Researcher: The target is thiol reductase thioredoxin from an Archaeoglobales archaeon: MIELNKENFDETISNGIVLVDFYSKQCGKCKLIEPILDDLSTKFNVKFAKLNVRENREIARRYGIIGLPVLILFENGKVLGKLKPKSDKEVKEFIESFLKS

The starting nanobody, numbered sequentially along its chain, is: QVQLVETGGGLVQAGGSLRLSCVASGGTSSIRRMGWFRQAPGKERDFVAGISWSGGSTYYQDSVKGRFTISRDNAKNTVYLQMNSLKPEDTAVYYCKAVDLIDPRTGWVSFVWGRGTLVTVSS

Predicted structure:
């Protein structure tokens, strides 16, 4: 997965469909989800990226990130949907619901 | 609260066709996407096809491309799955799913699932 910061965030989300995992190193649930996202990243023609909210507070504030983890699916810079994942199956099904041909 | 009801399942011979319907009711203006998933015996639920609520953009799992068509009737709040050239491996319970926009200002979504309709494809 691509690590995002203020230098590459806007460019990364601006084109195509991008899933961003908003996380922190202190978040236990985030650690459980990351390997699931790594596995799923090989299965979809979607960019998978992650953003450390503690190192990027202004971006986290921009998207109203309260509580972690949060997944946001972007299309061409626009939010398609935001989800606090409850399971690995919910993450897979979230991505699949927004795929386009 | 959005509710989904699937119909159209049944028994069909290999090579045959079925058309599934999913009728959405109860606050449907907040639906962003709808789609079909299926669960074969002993397997996890798997994506089949999806459609955007407003733009009509579609997406299909590779194994059903060219055989299945998803479509939408805006006036009836209904999504269809036309299944042609059916194979025994298409045997599954088919579930309709909606992505419901809980809060349009924040972008939070939730998932709504139908109860499923059984499709059996005999050889």

Modeller: All the structures and binding effects here are computed predictions, not measurements.

Researcher: What does R33F do in the nanobody's CDR1?

Modeller: Computed binding goes down. Arg33 rests against the target's Phe98, with its positive charge close to the target's Lys100. Phenylalanine would remove that repulsion, yet the variant has no reliable docked position. Arginine's flexible chain may fit here better than a rigid ring.

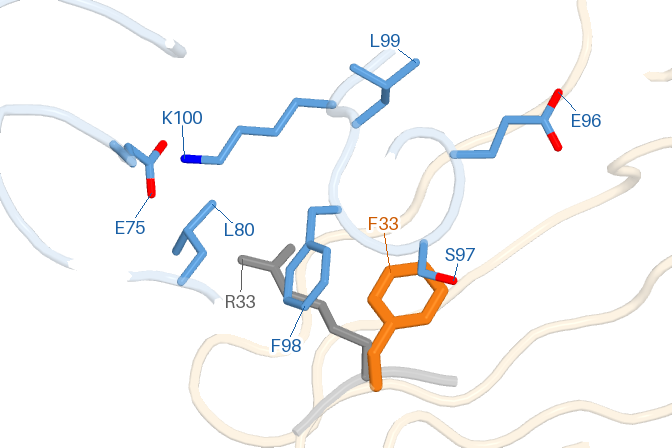
R33F near the target's Phe98 and Lys100, with the old side chain gray, the new one orange and target residues blue. Only one of the repeated predictions is pictured each time, with dashes for its possible hydrogen bonds; some don't hold up in repeat predictions, and the text doesn't count them.

Researcher: And G107F, in CDR3?

Modeller: The modelled interaction gets much stronger. Gly107 offers only a backbone hydrogen bond to the backbone of the target's Lys82. Phe107 keeps it and lays its ring against the target's Val79 and Lys82, while the binder's Val109 gains contact with the target's Leu83. The gain probably comes from covering nonpolar surface on these strands, which glycine cannot reach. This becomes the best design so far.

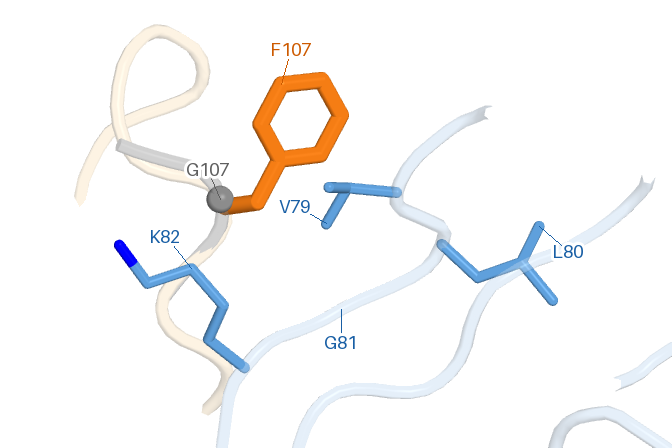
G107F beside the target's Val79, Leu80, Gly81 and Lys82.

Researcher: With Phe107 in place, what about V99L in the same loop?

Modeller: Predicted affinity is far lower. The binder's Val99 touches the target's Phe98, and with leucine the complex cannot be modelled with confidence. Both side chains are hydrophobic, so shape is the likely issue: the longer leucine may crowd the ring.

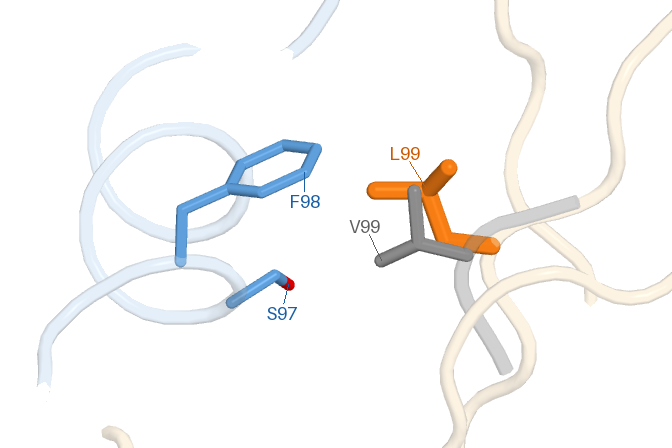
V99L with the target's Ser97 and Phe98.

Researcher: How does R33L fare?

Modeller: It is predicted to destabilize the complex severely. Arg33's contact with the target's Phe98 gives way to an uncertain binding arrangement. As with phenylalanine, a hydrophobic replacement does not help, perhaps because the site suits a long chain whose polar tip can reach water.

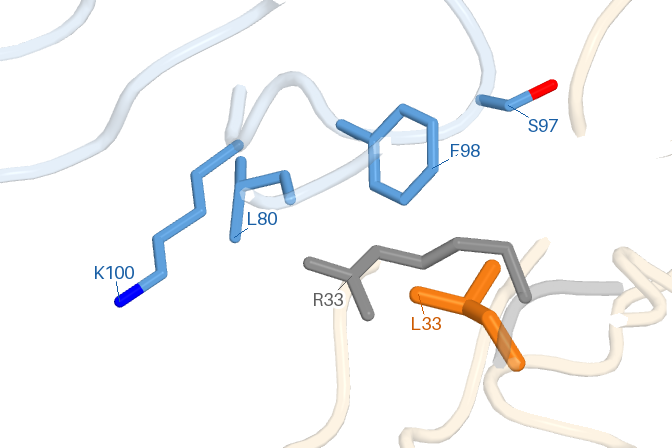
R33L among the target's Leu80, Ser97, Phe98 and Lys100.

Researcher: What happens with Y59L, in CDR2?

Modeller: Computed binding drops sharply. Tyr59 lies against Leu99 and Lys100, near the end of the target chain, and the leucine variant finds no dependable placement. A flat ring may cover those side chains in a way that a short, branched group cannot.

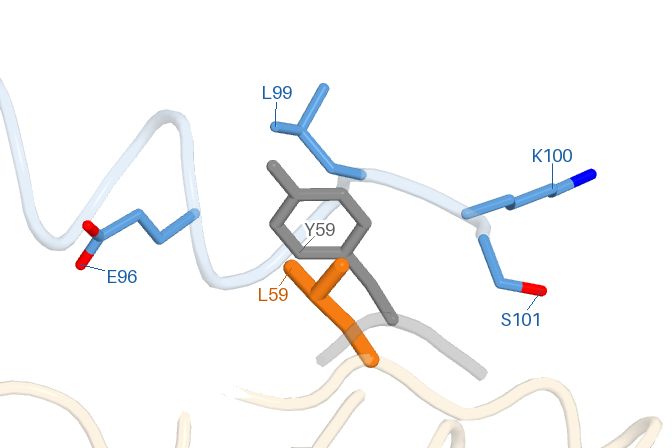
Y59L with the target's Glu96, Leu99, Lys100 and Ser101.

Researcher: And S54E, also in CDR2?

Modeller: Predicted affinity is higher. Neither serine nor glutamate makes a lasting contact with the target, so the contacts don't explain the gain. An effect on loop shape or overall charge is only a guess. The best design so far now carries G107F+S54E.

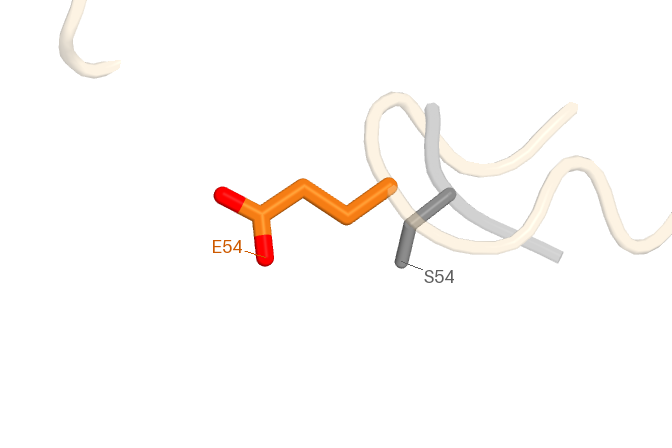
S54E, with no target residue close enough to be drawn.

Researcher: On that background, what does Y59W do?

Modeller: The modelled interaction gets much weaker. Trp59 keeps tyrosine's contacts with the target's Leu99 and Lys100, reaches Ser97 and Phe98, and hydrogen-bonds to the backbone of Glu96. However, the binder's Thr58 loses a hydrogen bond to the target's Ser101, Val109 leaves the target's Gly81, and Arg33's charge is no longer near the target's Lys100. The larger ring seems to win local contacts by shifting the rest of the interface.

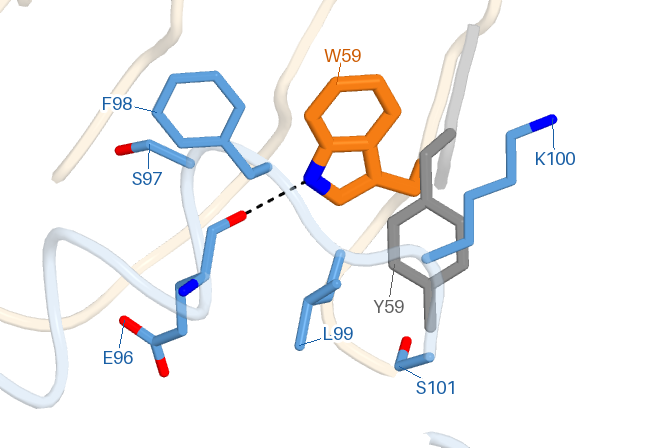
Y59W along the target's Glu96 to Ser101.

Researcher: What about V109F, in CDR3?

Modeller: Computed binding falls steeply. Val109 nestles against the target's Gly81, Leu83 and Phe94 and shares a backbone hydrogen bond with its Lys82. No trustworthy complex emerges with phenylalanine. The space is probably too tight for a ring, which could push the two backbones apart.

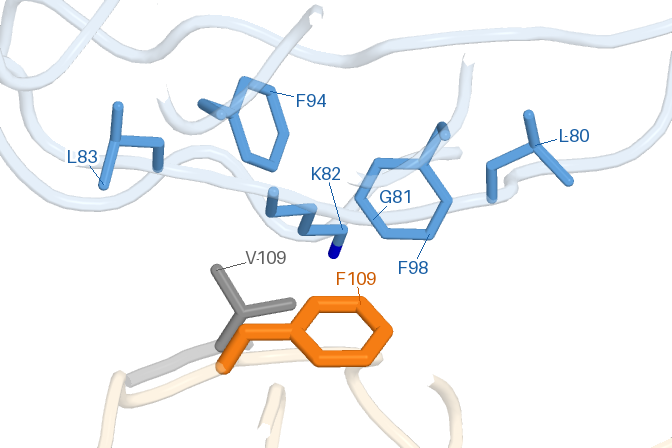
V109F among the target's Gly81, Lys82, Leu83, Phe94 and Phe98.

Researcher: And T106I, nearby?

Modeller: This mutation is predicted to destabilize the complex greatly. Thr106 hydrogen-bonds to the target's Lys82 through a backbone group, and the isoleucine variant's docking is uncertain. That bond need not depend on residue 106's side chain, so the cause is unclear. Threonine's hydroxyl may help shape the loop.

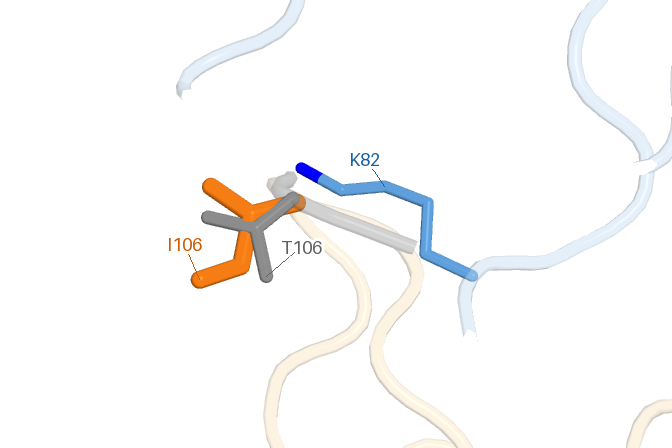
T106I next to the target's Lys82.

Researcher: Further along CDR3, how does F111L do?

Modeller: Predicted affinity is much lower. Phe111 spans the target's strand residue Leu83 and helix residues Glu90 and Phe94. Leu111 keeps the helix contacts and adds Glu93, but loses Leu83. The binder's Phe107 side chain also leaves the target's Lys82, and Val109 leaves the target's Gly81. The ring appears to help seat CDR3 by bridging strand and helix.

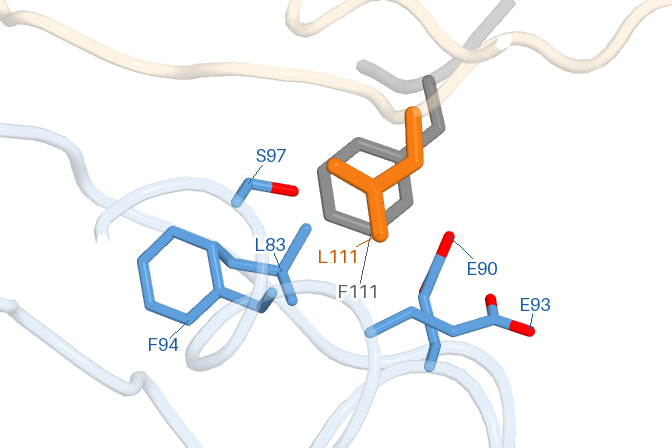
F111L with the target's Leu83, Glu90, Glu93 and Phe94.

Researcher: What about F111I?

Modeller: The modelled interaction gets far weaker. In place of phenylalanine's fit against the target's Leu83, Glu90 and Phe94, there is no convincing bound structure. Isoleucine is hydrophobic too, but presumably lacks the reach and flat face.

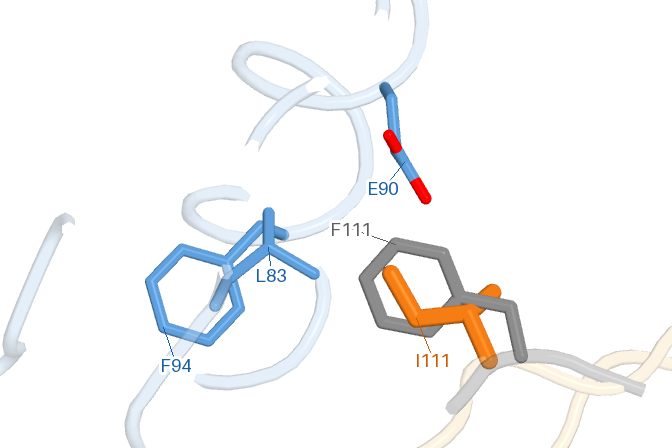
F111I with the target's Leu83, Glu90 and Phe94.

Researcher: And F111Y?

Modeller: Computed binding goes down heavily, and the nanobody's position becomes uncertain. Tyrosine keeps the ring but adds a hydroxyl, which may be cramped or lack a partner near the target's Leu83 and Phe94. Together, these variants suggest that the site needs both phenylalanine's shape and its nonpolar edge.

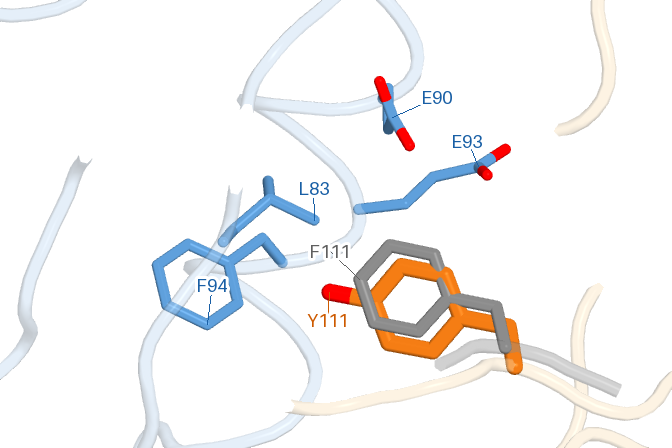
F111Y near the target's Leu83, Glu90, Glu93 and Phe94.

Researcher: What does R32P do in CDR1?

Modeller: Predicted affinity is far lower. Arg32 has no consistent contact with the target, yet the proline variant cannot be placed reliably. Proline restricts the backbone and removes its amide hydrogen, so it may distort the loop that presents Arg33.

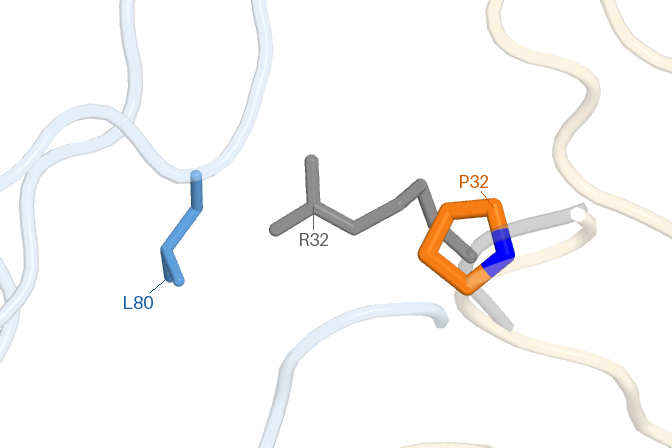
R32P near the target's Leu80.

Researcher: How does Y59L fare with Glu54 present?

Modeller: The modelled interaction again gets much weaker. Tyrosine's contacts with the target's Leu99 and Lys100 give way to an unresolved arrangement, so Glu54 does not make leucine acceptable here.

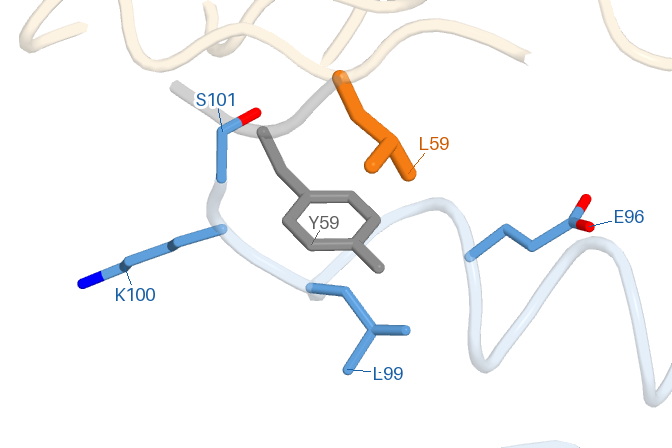
Y59L beside the target's Glu96, Leu99, Lys100 and Ser101.

Researcher: And K97Q, at the base of CDR3?

Modeller: Computed binding is about unchanged. The binder's Lys97 hydrogen-bonds to the target's Ser97 and the backbone of its Glu93, while glutamine keeps only the Ser97 bond. Elsewhere, the binder's Arg32 and Arg33 gain hydrogen bonds to the target's backbone at Leu80 and Ser97, respectively. Its Val109 and Phe111 lose touch with the target's Gly81 and Leu83, respectively. These shifts may cancel, and the positive charge seems dispensable. The best design so far keeps lysine.

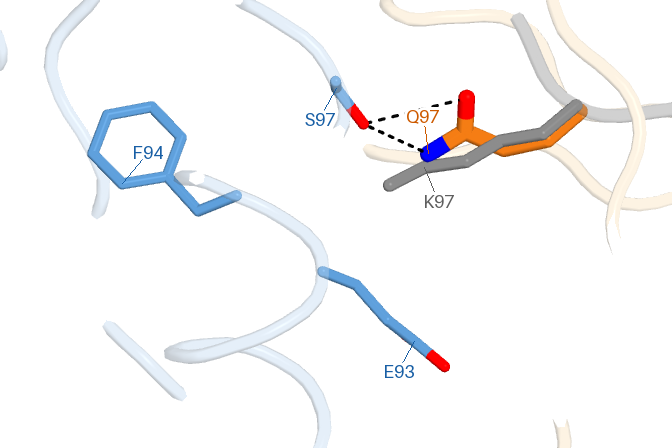
K97Q facing the target's Glu93, Phe94 and Ser97.

Researcher: What about Y59E?

Modeller: It is predicted to destabilize the complex strongly, leaving no credible docked structure. Glutamate could in principle pair with the target's Lys100, but it gives up the ring that lies against that lysine and Leu99. Well-fitted packing seems to matter more here than an opposite charge.

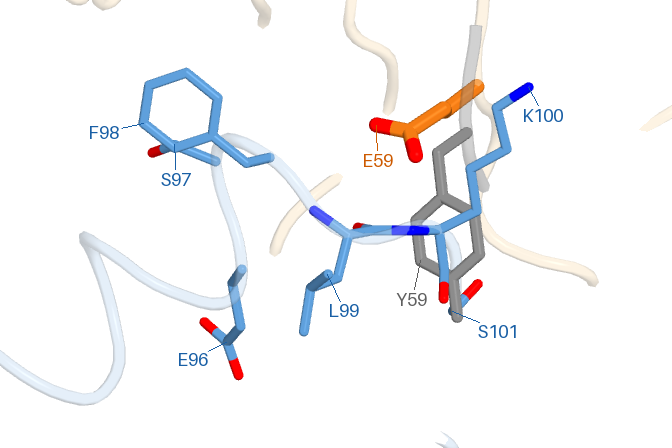
Y59E near the target's Glu96, Leu99 and Lys100.

Researcher: What happens with R32I?

Modeller: The modelled interaction gets stronger. Where Arg32 has no stable partner, Ile32 settles against the target's Phe98, although the binder's Val109 loses contact with the target's Gly81. Isoleucine probably helps bury the aromatic ring without the backbone constraint of proline. The best design so far is now G107F+S54E+R32I.

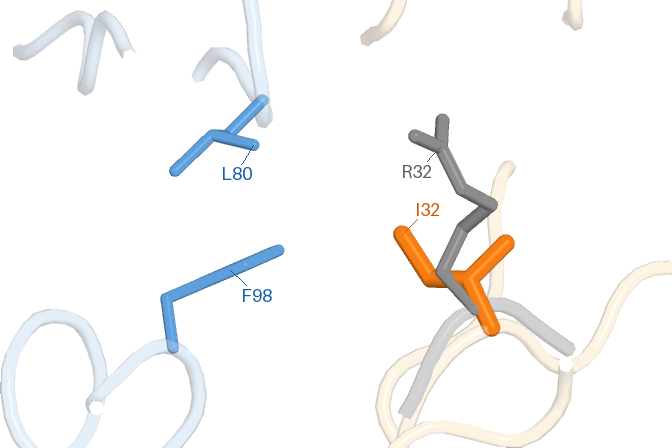
R32I with the target's Leu80 and Phe98.

Researcher: With Ile32 next door, how does R33W do?

Modeller: Predicted affinity is much lower. Trp33 touches the target's Ser97 and hydrogen-bonds to its backbone, but gives up arginine's contact with the target's Phe98. The binder's Val99 also loses Phe98, while Phe111 picks up the target's Glu93. The bulky ring seems to disturb the cluster around Phe98, in keeping with a preference for a slender side chain here.

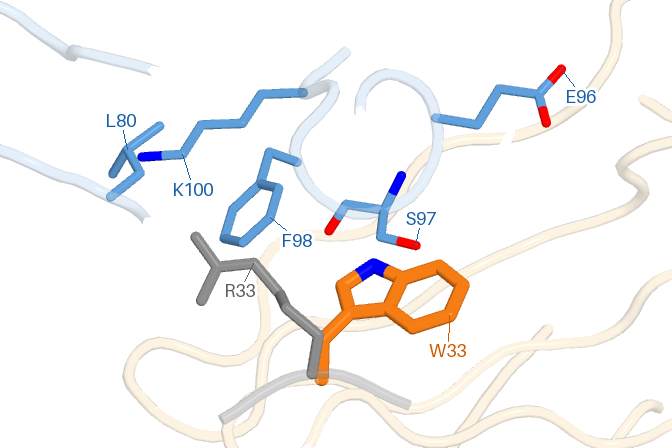
R33W among the target's Leu80, Ser97, Phe98 and Lys100.

Researcher: And Y59W on this background?

Modeller: Computed binding goes down, though less steeply than in the earlier Y59W comparison. Tryptophan again extends tyrosine's contacts to the target's Ser97 and Phe98, and hydrogen-bonds to the target's backbone at Glu96 and Leu99. The binder's Phe111 gains the target's Glu93, but the Phe107 ring leaves the target's Lys82. Once more, extra contacts here appear to come at a cost in CDR3.

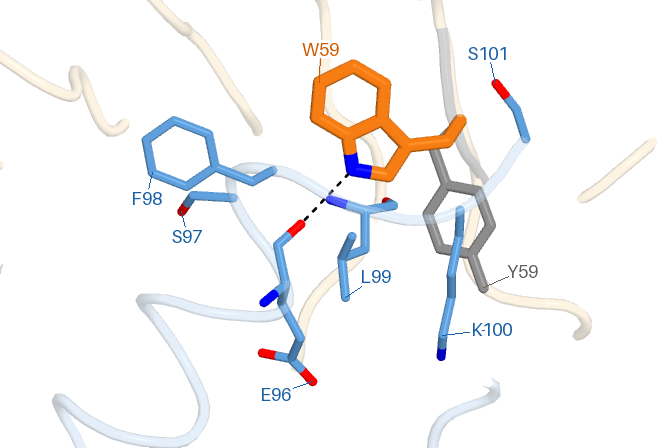
Y59W alongside the target's Glu96 to Ser101.

Researcher: Which design is best overall?

Modeller: The one carrying R32I+S54E+G107F. Its predicted affinity is far higher than the starting nanobody's, and its interface is modelled with confidence. Its sequence is: QVQLVETGGGLVQAGGSLRLSCVASGGTSSIIRMGWFRQAPGKERDFVAGISWEGGSTYYQDSVKGRFTISRDNAKNTVYLQMNSLKPEDTAVYYCKAVDLIDPRTFWVSFVWGRGTLVTVSS

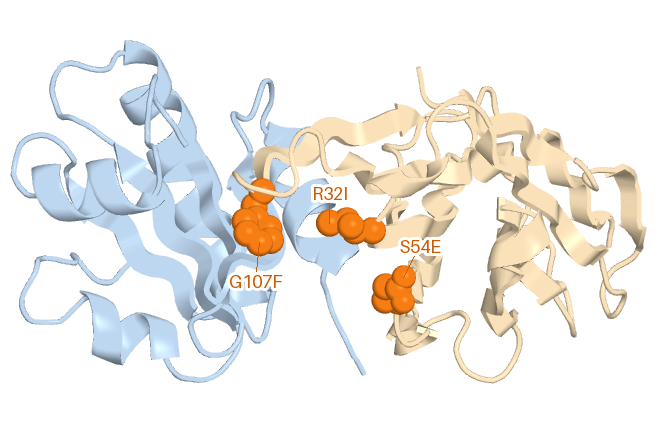
The whole final complex, with the target pale blue, the binder pale orange and the side chains that differ from the start as orange spheres.

Researcher: What does this target want from a binder?

Modeller: The predictions favor a CDR3 whose backbone pairs with the target's Lys82 through binder positions 107 and 109, with closely fitted nonpolar side chains around it. Phe107 covers the target's Val79 and Lys82, compact Val109 meets Leu83 and Phe94, and Phe111 bridges strand and helix. The target's Phe98 is best surrounded by the binder's Ile32, slender Arg33 and small Val99. In CDR2, tyrosine is preferred at 59, against the target's Leu99 and Lys100, and Glu54 helps for reasons unknown. Binder position 97 accepts lysine or glutamine as a hydrogen-bonding partner.

Other contacts persist but are untested by mutation. The binder's Trp108 lies on the target's Val70 and Lys82 to Lys84, and its framework meets the target's helix, with salt bridges from Glu44 to the target's Lys89 and from Arg45 to the target's Glu93.

The predictions argue against larger side chains at binder positions 99 and 109, proline at 32, isoleucine at 106, and every replacement tried at 33, 59 and 111. They favor filling unused space beside the target's nonpolar residues, provided the existing contacts stay largely in place.